The target is a bacterial CdiI immunity protein domain-containing protein.

Target sequence: MRVGKHTIFMIKFITDFINGEIERYFFDLDYSAYVIEHFPHMEYENSELADKFAHTVDRAYELGTSPGLSDEEFRMEIANAFNEWLGEKRPNLI

Starting nanobody, numbered sequentially along the chain: QVQLVESGGGMVQPGGSLRLSCAASGFISQYAWMSWVRRAPGKGPEWVSTILLGYGITSYADSVKGRFTISRDNAKNTLYLQMNSLKPEDTALYYCARERLRLFKPAFDHWGQGTQVTVSS

Predicted complex (target, then binder):
């Protein structure tokens, strides 16, 4: 799978959050601006992968701004969505 | 608490190939970026390649793109750098490192001792 520099930027930003290198506050501070800046380029790089980002990570981000999630629960929801975005493709049997 | 040990360096003629290994002891997250960095005589460190361990997403410096391949063997907990079409300019001490990526100020931790690659006629 080909991955362009804008897609790599978003992957690194999200993994910095998942790995605990940046806390929820700083993740939230930059998230929307980074999506606005990088998403149109991600679409050019790989439109299918960008669409999947929108339906996995970006959707999880929107839902995770709801009341009731701790920062650790939110981090786990983002990690789960990240795995849906970039995790293993369908098994050969399907 | 991760320890990294590089190996596989040596002397090779221009156009030759080498495969470097980086054996990791301890746990490394599937979300970690691991990198090869090199230091040529009299020069500062130069980033060569990186891989996102659990997902196999890779990036290369322009100077090595198409000639070098970074990979991981999950069973052996080992990172590799396959170097083909080697040039004298590739002569350097090669390190593997865990990348603590900051988007504007990338940093690396867990440097090993390095492995020497010498490309000369």
């Amino acid at each position: 799978m080909r991955v362009g520099k804008h897609t790599i930027f978003m992957i690194k930003f999200i993994t910095d959050f998942i790995n605990g290198e940046i806390e929820r506050y700083f993740f939230d501070l930059d998230y929307s601006a980074y999506v606005i800046e990088h998403f149109p380029h991600m679409e050019y790089e790989n439109s299918e992968l960008a669409d999947k980002f929108a339906h996995t990570v970006d959707r999880a981000y929107e839902l995770g701004t709801s009341p009731g999630l701790s920062d650790e629960e939110f981090r786990m929801e983002i990690a789960n969505a990240f795995n849906e975005w970039l995790g293993e493709k369908r098994p050969n049997l399907i | 608490q991760v320890q990294l040990v590089e190996s596989g360096g040596g002397m090779v003629q221009p156009g030759g190939s080498l495969r470097l290994s980086c054996a990791a002891s301890g746990f490394i997250s599937q979300y970690a970026w691991m990198s090869w960095v090199r230091r040529a005589p009299g020069k500062g460190p130069e980033w060569v390649s990186t891989i996102l361990l659990g997902y196999g997403i890779t990036s290369y410096a322009d100077s090595v793109k198409g000639r070098f391949t970074i990979s991981r063997d999950n069973a052996k907990n080992t990172l590799y750098l396959q170097m083909n079409s080697l040039k004298p300019e590739d002569t350097a001490l090669y390190y593997c490192a865990r990348e603590r990526l900051r988007l504007f100020k990338p940093a690396f931790d867990h440097w090993g001792q390095g492995t020497q690659v010498t490309v000369s006629s």

All structures and outcomes here are computed predictions, and none has been checked by measurement.

## W33L

The binder's W33, in CDR1, rests against target I11 and K12 and hydrogen-bonds to T15. Suppose we say that W33L would impair predicted recognition of the target. True?

True, and severely. The candidate has no reliable modelled position on the target. Leucine is still hydrophobic, but it lacks tryptophan's broad ring and hydrogen-bond donor, and either loss could matter.

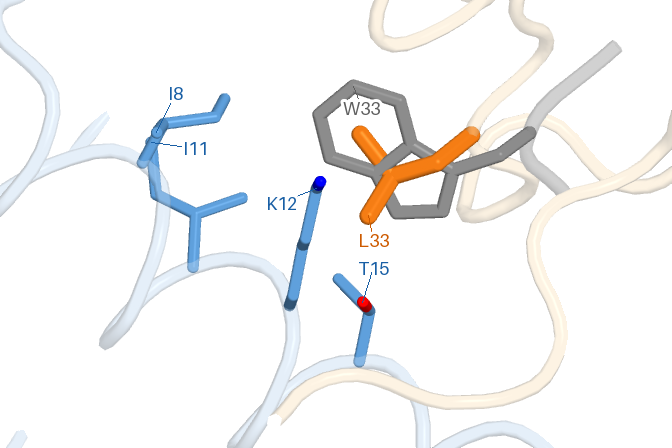
W33L beside target I8, I11, K12 and T15, with the old side chain gray, the new one orange and target residues blue. In every panel, a dashed line is a polar contact in that particular model; the text goes by what most predictions agree on, which may be fewer bonds.

## W33I

W33I puts isoleucine in the same spot by target I11, K12 and T15. Would this candidate be expected to bind better or worse than the starting design?

Far worse, and again its placement is uncertain. With two differently branched side chains faring alike, hydrophobicity alone seems insufficient here. W33 stays.

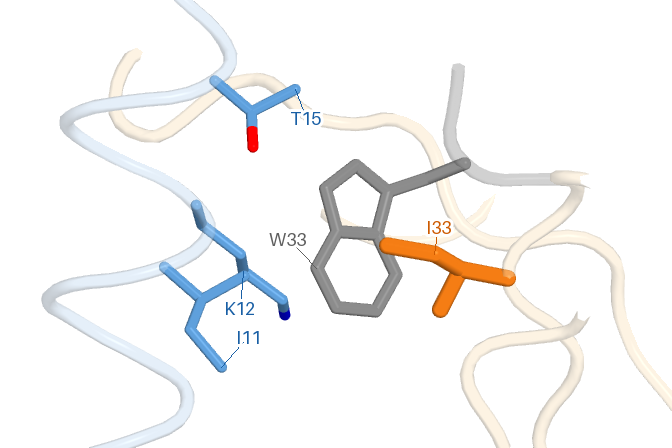
W33I with target I11, K12 and T15.

## R100Y

In CDR3, the binder's R100 lies against target E21 and forms a salt bridge with it. How would R100Y change predicted engagement?

It weakens engagement, so the change is dropped. Tyrosine still touches target E21 but offers no positive charge, and binder L103 loses contact with target K12. Either loss may contribute.

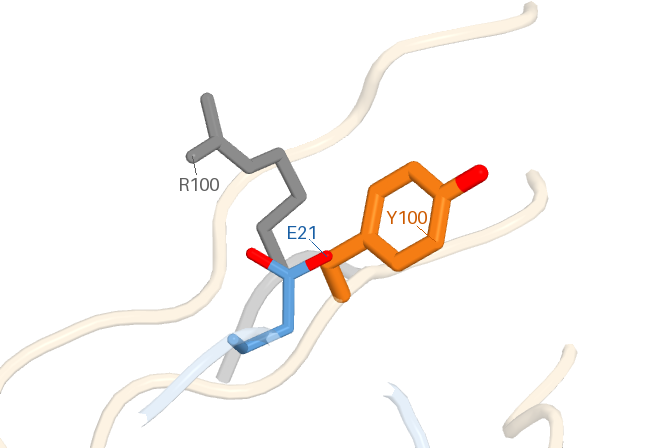
R100Y next to target E21.

## Y55T+S59F

The binder's Y55, in CDR2, sits against target F82, L86 and G87 and hydrogen-bonds to N83, while binder S59 only grazes target I8. Does Y55T+S59F leave predicted affinity intact?

No, it drops sharply, and no convincing complex emerges. Threonine is probably too small to cover the tyrosine's patch, though the bulky phenylalanine could also be responsible. Neither change is kept.

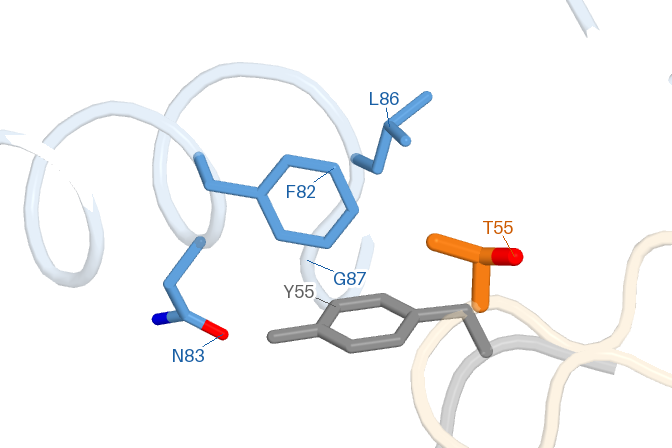
Y55T laid onto the earlier design's pose, with target F82, N83, L86 and G87.

## T58Y+R102N

Binder T58 just brushes target I8, and binder R102 is in equally light contact with target D16. True or false: T58Y+R102N makes the nanobody a weaker predicted binder.

True, much weaker, with no dependable pose, and the pair is discarded. Such faint original contacts don't explain so large a fall.

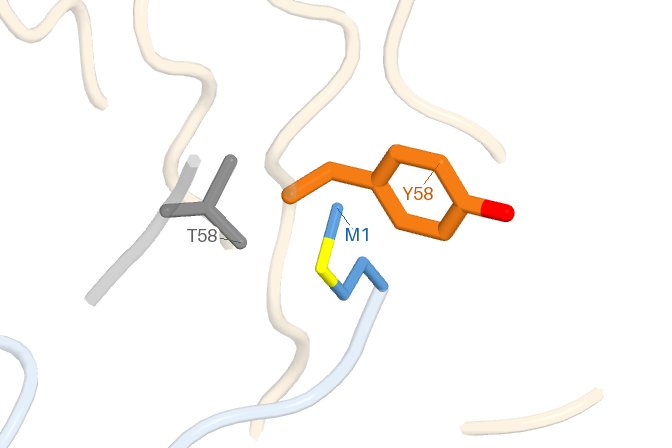
T58Y with target M1.

## L52W

The binder's L52, in CDR2, nestles against target T15 and F82. How does L52W look for predicted binding?

Very poor: the candidate cannot be placed on the target with any certainty. A space that suits leucine may be too tight for tryptophan's rigid double ring. The starting design remains the best so far.

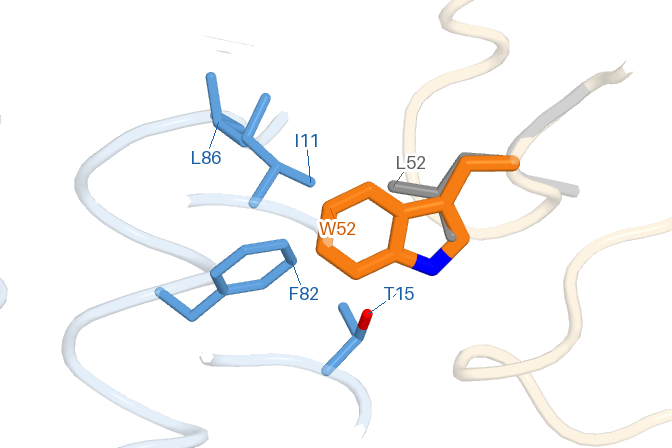
L52W overlaid on the earlier design's pose, with target I11, T15, F82 and L86.

## Y55W

Y55W enlarges the binder ring that meets target F82, N83, L86 and G87. The claim is that this would impair predicted recognition. True?

Not true; modelled recognition improves, making this the best design so far. W55 lies against target F82, N83, L86 and K89 and hydrogen-bonds to the backbone of G87. The larger ring probably suits this helix end because it covers hydrophobic surface while offering an NH to an exposed carbonyl.

The pose also shifts. Binder Q30 now touches and hydrogen-bonds to target K89, and binder Y31 hydrogen-bonds to target N83. Meanwhile, binder L52 leaves target F82, and binder L103 leaves target F9 and K12.

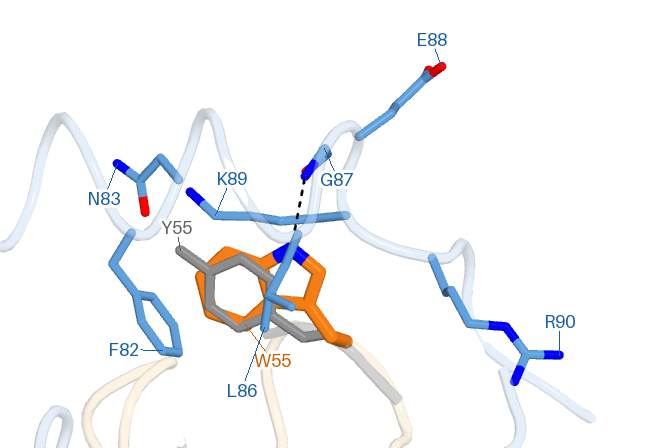
Y55W among target F82, N83 and L86 through R90.

## W55I

W55I replaces the binder's new ring, which spans target F82, N83, L86 and K89, with a compact branched side chain. Would it be expected to bind better or worse than the best design so far?

Far worse, with no trustworthy pose. Isoleucine likely covers too little of the patch, and its side chain cannot hydrogen-bond to target G87. W55 is retained.

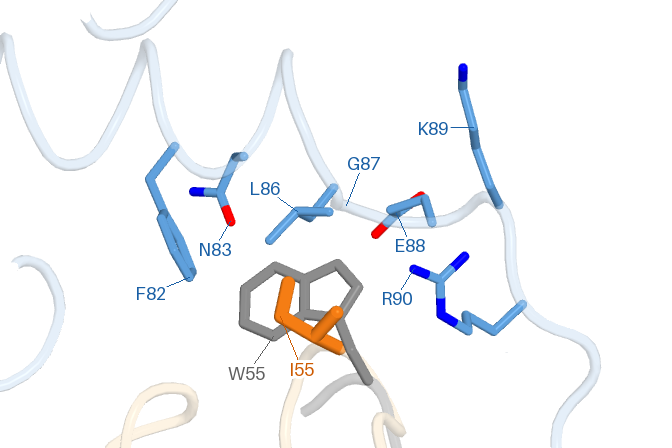
W55I among target F82, N83 and L86 through R90.

## I57V

The binder's I57, in CDR2, now contacts target M1 and L86. How would I57V, which removes a single carbon, change modelled engagement?

It weakens engagement, so I57 stays. Valine keeps target M1 but no longer reaches L86, a plausible cause. Elsewhere, binder G56 gains a backbone hydrogen bond with target M1 and binder L103 meets target F9 and F13, while binder S71 and F104 lose target I94 and F9, respectively.

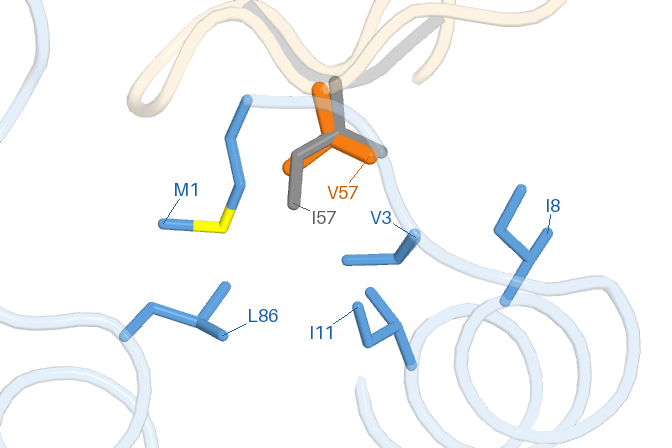
I57V with target M1, V3, I8, I11 and L86.

## R100F+L103D

Binder R100 still forms its salt bridge with target E21, while binder L103 has no consistent partner at this stage. Does R100F+L103D leave predicted affinity unchanged?

No, it actually increases, and both changes join Y55W in the best design so far. F100 leans on target E21, D103 makes no lasting contact, and binder S71 parts from target I94.

These contacts don't explain the gain, and neither change can be credited alone. The salt bridge at position 100 appears dispensable in this combination, although tyrosine there fared worse in the starting design.

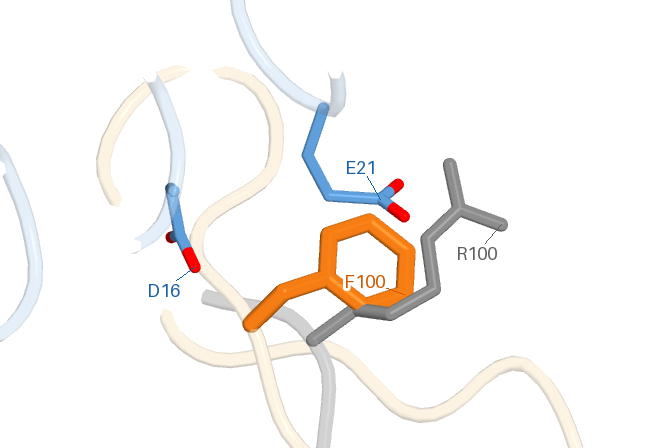
R100F with target D16 and E21.

## I57L+L101G

Binder I57 currently touches target M1. In CDR3, binder L101 sits against target F9, K12 and F13, and its backbone hydrogen-bonds to target D16. True or false: I57L+L101G weakens predicted binding.

True, and the pair is set aside. Glycine keeps the backbone bond but gives up the leucine's packing, while L57 touches target M1 and V3. Binder R102 gains contact with target F9 and Y34, hydrogen-bonding to the latter, and binder F104 loses target Y34. Removing leucine from an aromatic patch is a likely cost, though I57L may contribute.

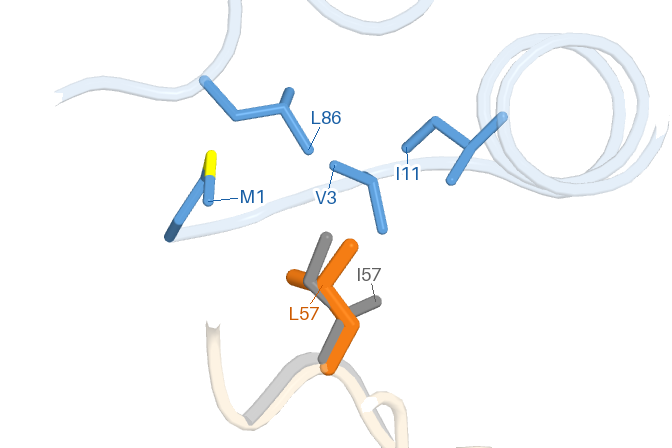
I57L with target M1, V3, I11 and L86.

## W55E

W55E puts a negative charge where the binder's tryptophan covers target F82, N83, L86 and K89. How does it look for predicted binding?

Poor; modelled binding deteriorates greatly, and no clear pose is found. Despite the nearby target lysine, glutamate probably suits neither the hydrophobic surface nor the carbonyl of target G87, which needs a donor. The tryptophan stays.

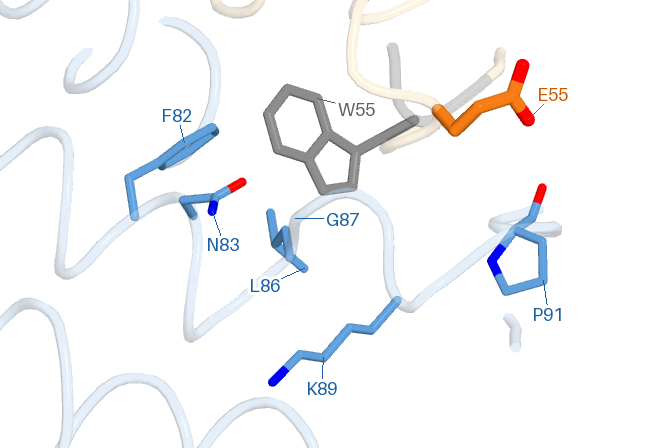
W55E with target F82, N83, L86, G87, K89 and P91.

## S29A

The binder's S29, in CDR1, hydrogen-bonds to target N19. Suppose we say that S29A, which removes only the hydroxyl, would impair predicted recognition. True?

True, and by a wide margin, leaving the binder's placement in doubt. This suggests that the small polar contact matters, perhaps also by steadying the loop. The change is dropped.

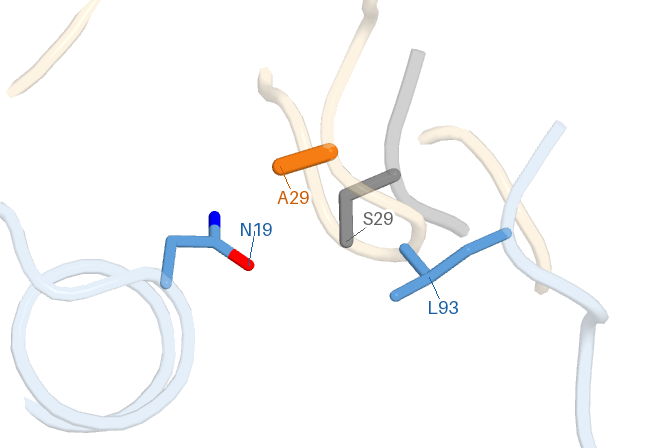
S29A with target N19 and L93.

## S29Q

S29Q offers target N19 a longer polar side chain in place of the binder's serine. Would this candidate be expected to bind better or worse than the best design so far?

Far worse, also without a credible pose. Glutamine can form hydrogen bonds, so the two results suggest that this position needs both polarity and short reach. S29 remains.

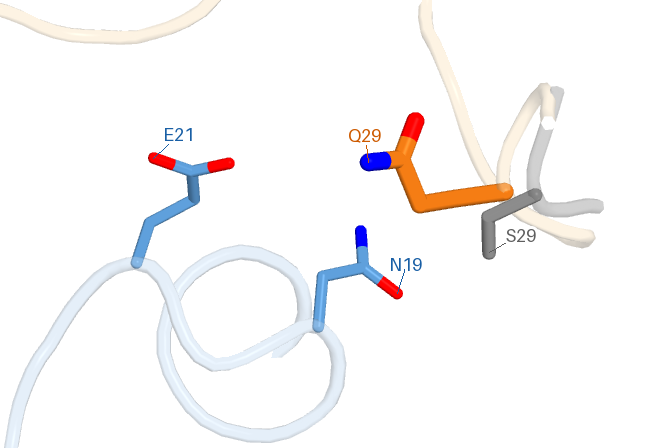
S29Q with target N19 and E21.

## W55Y+G56D

Binder W55 covers target F82, N83, L86 and K89 and bonds to the G87 backbone, while binder G56 has no regular target contact. How would W55Y+G56D change predicted engagement?

It weakens engagement, and neither change is carried forward. Tyrosine touches target F82 and L86 and hydrogen-bonds to N83, but misses K89 and G87. D56 finds no stable partner. Binder D109 is no longer close to the like-charged target E21, yet any relief is evidently outweighed. The result fits the earlier preference for tryptophan, though aspartate may share the blame.

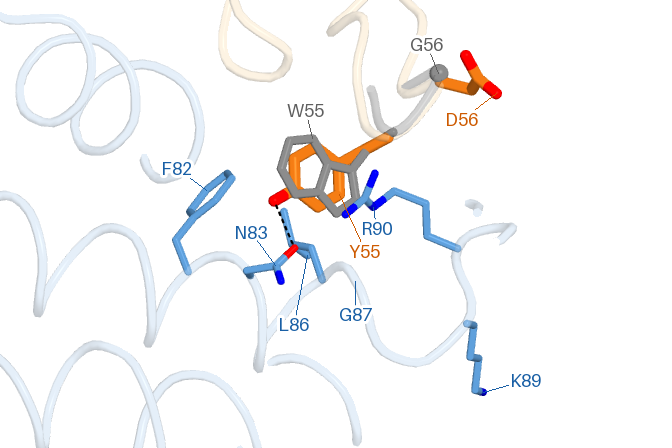
W55Y+G56D with target F82, N83, L86, G87, K89 and R90.

## F104G

The binder's F104, in CDR3, rests on target Y34. Does F104G, which removes the side chain altogether, leave predicted affinity where it is?

No, it rises substantially, and this becomes the best design so far. G104 only skims target F9 and Y34. Binder framework residue R72 gains a hydrogen bond to the backbone of target P91, and binder D109 no longer sits near target E21. Glycine may relieve crowding or let CDR3 bend more comfortably, allowing better contacts elsewhere.

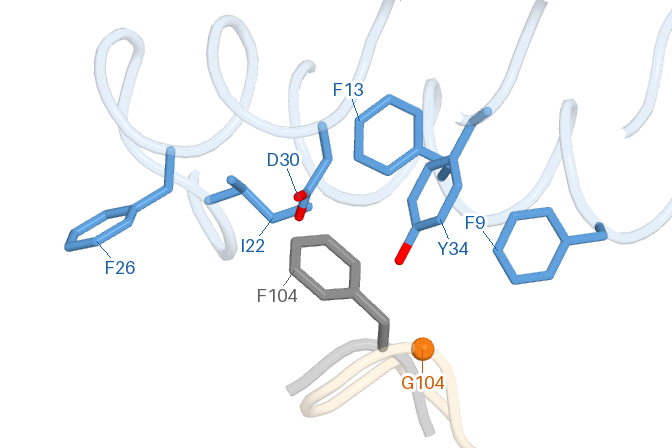
F104G with target F9, F13, I22, F26, D30 and Y34.

## G54K

The binder's G54, in CDR2, makes a backbone-to-backbone hydrogen bond with target R90. True or false: G54K makes the nanobody a weaker predicted binder.

True, far weaker, so G54 stays. The pose moves, and lysine makes only glancing contact with target E72. The bond to target R90 disappears, binder W55 loses target G87 and K89, and binder R72 loses its bond to target P91. Glycine probably permits a close approach or backbone shape that lysine cannot match.

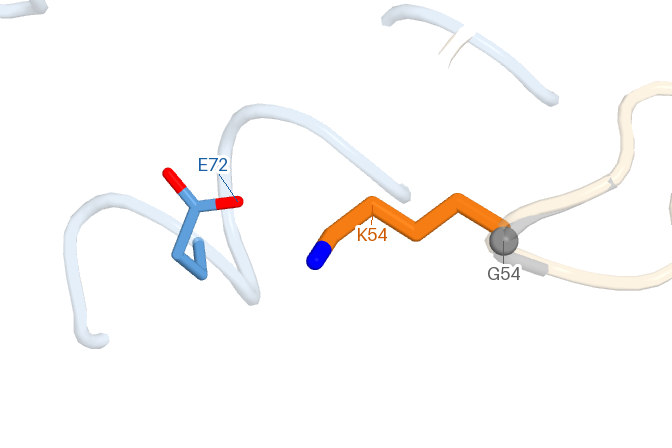
G54K with target E72, the old binder laid onto the new pose.

## What this target wants

The best design overall carries Y55W+R100F+L103D+F104G. It is predicted to bind far better than the starting nanobody, and its interface is modelled with confidence.

Final sequence: QVQLVESGGGMVQPGGSLRLSCAASGFISQYAWMSWVRRAPGKGPEWVSTILLGWGITSYADSVKGRFTISRDNAKNTLYLQMNSLKPEDTALYYCAREFLRDGKPAFDHWGQGTQVTVSS

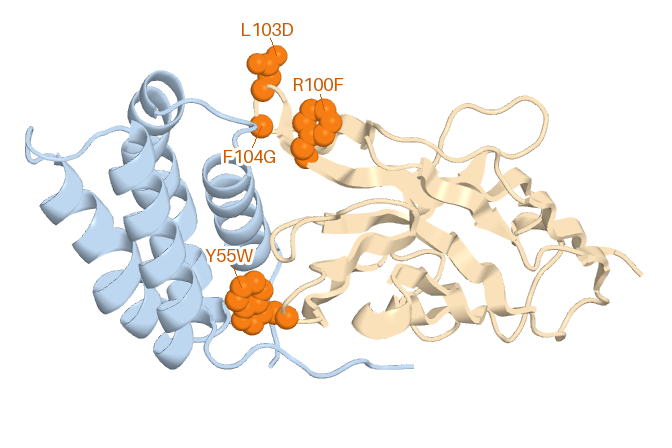
The final complex, with the target pale blue, the binder pale orange and side chains that differ from the start as orange spheres.

The predictions favor large aromatic residues on the target's helices. Binder W33 covers target I11 and K12 and bonds to T15, while binder W55 covers the patch around target F82 and L86 and bonds to G87. Binder Y31 spans target T15, I18, F82 and N83. Aliphatic side chains add support, with binder L101 against target F9, K12 and F13, and isoleucine preferred over valine at binder position 57.

They also favor small residues in particular places: serine at binder position 29 for target N19, glycine at 54 for the backbone of target R90, and glycine over phenylalanine at 104. In the final model, binder R98 and E99 form salt bridges with target E21 and K12, respectively, binder F100 lies on target E21, and binder R72 and N74 hold the target's R90 to L93 loop.

The changes to avoid, by these predictions, are shrinking either tryptophan, putting an acid at binder position 55, adding bulk at 52 or 54, and removing or replacing the hydroxyl at 29.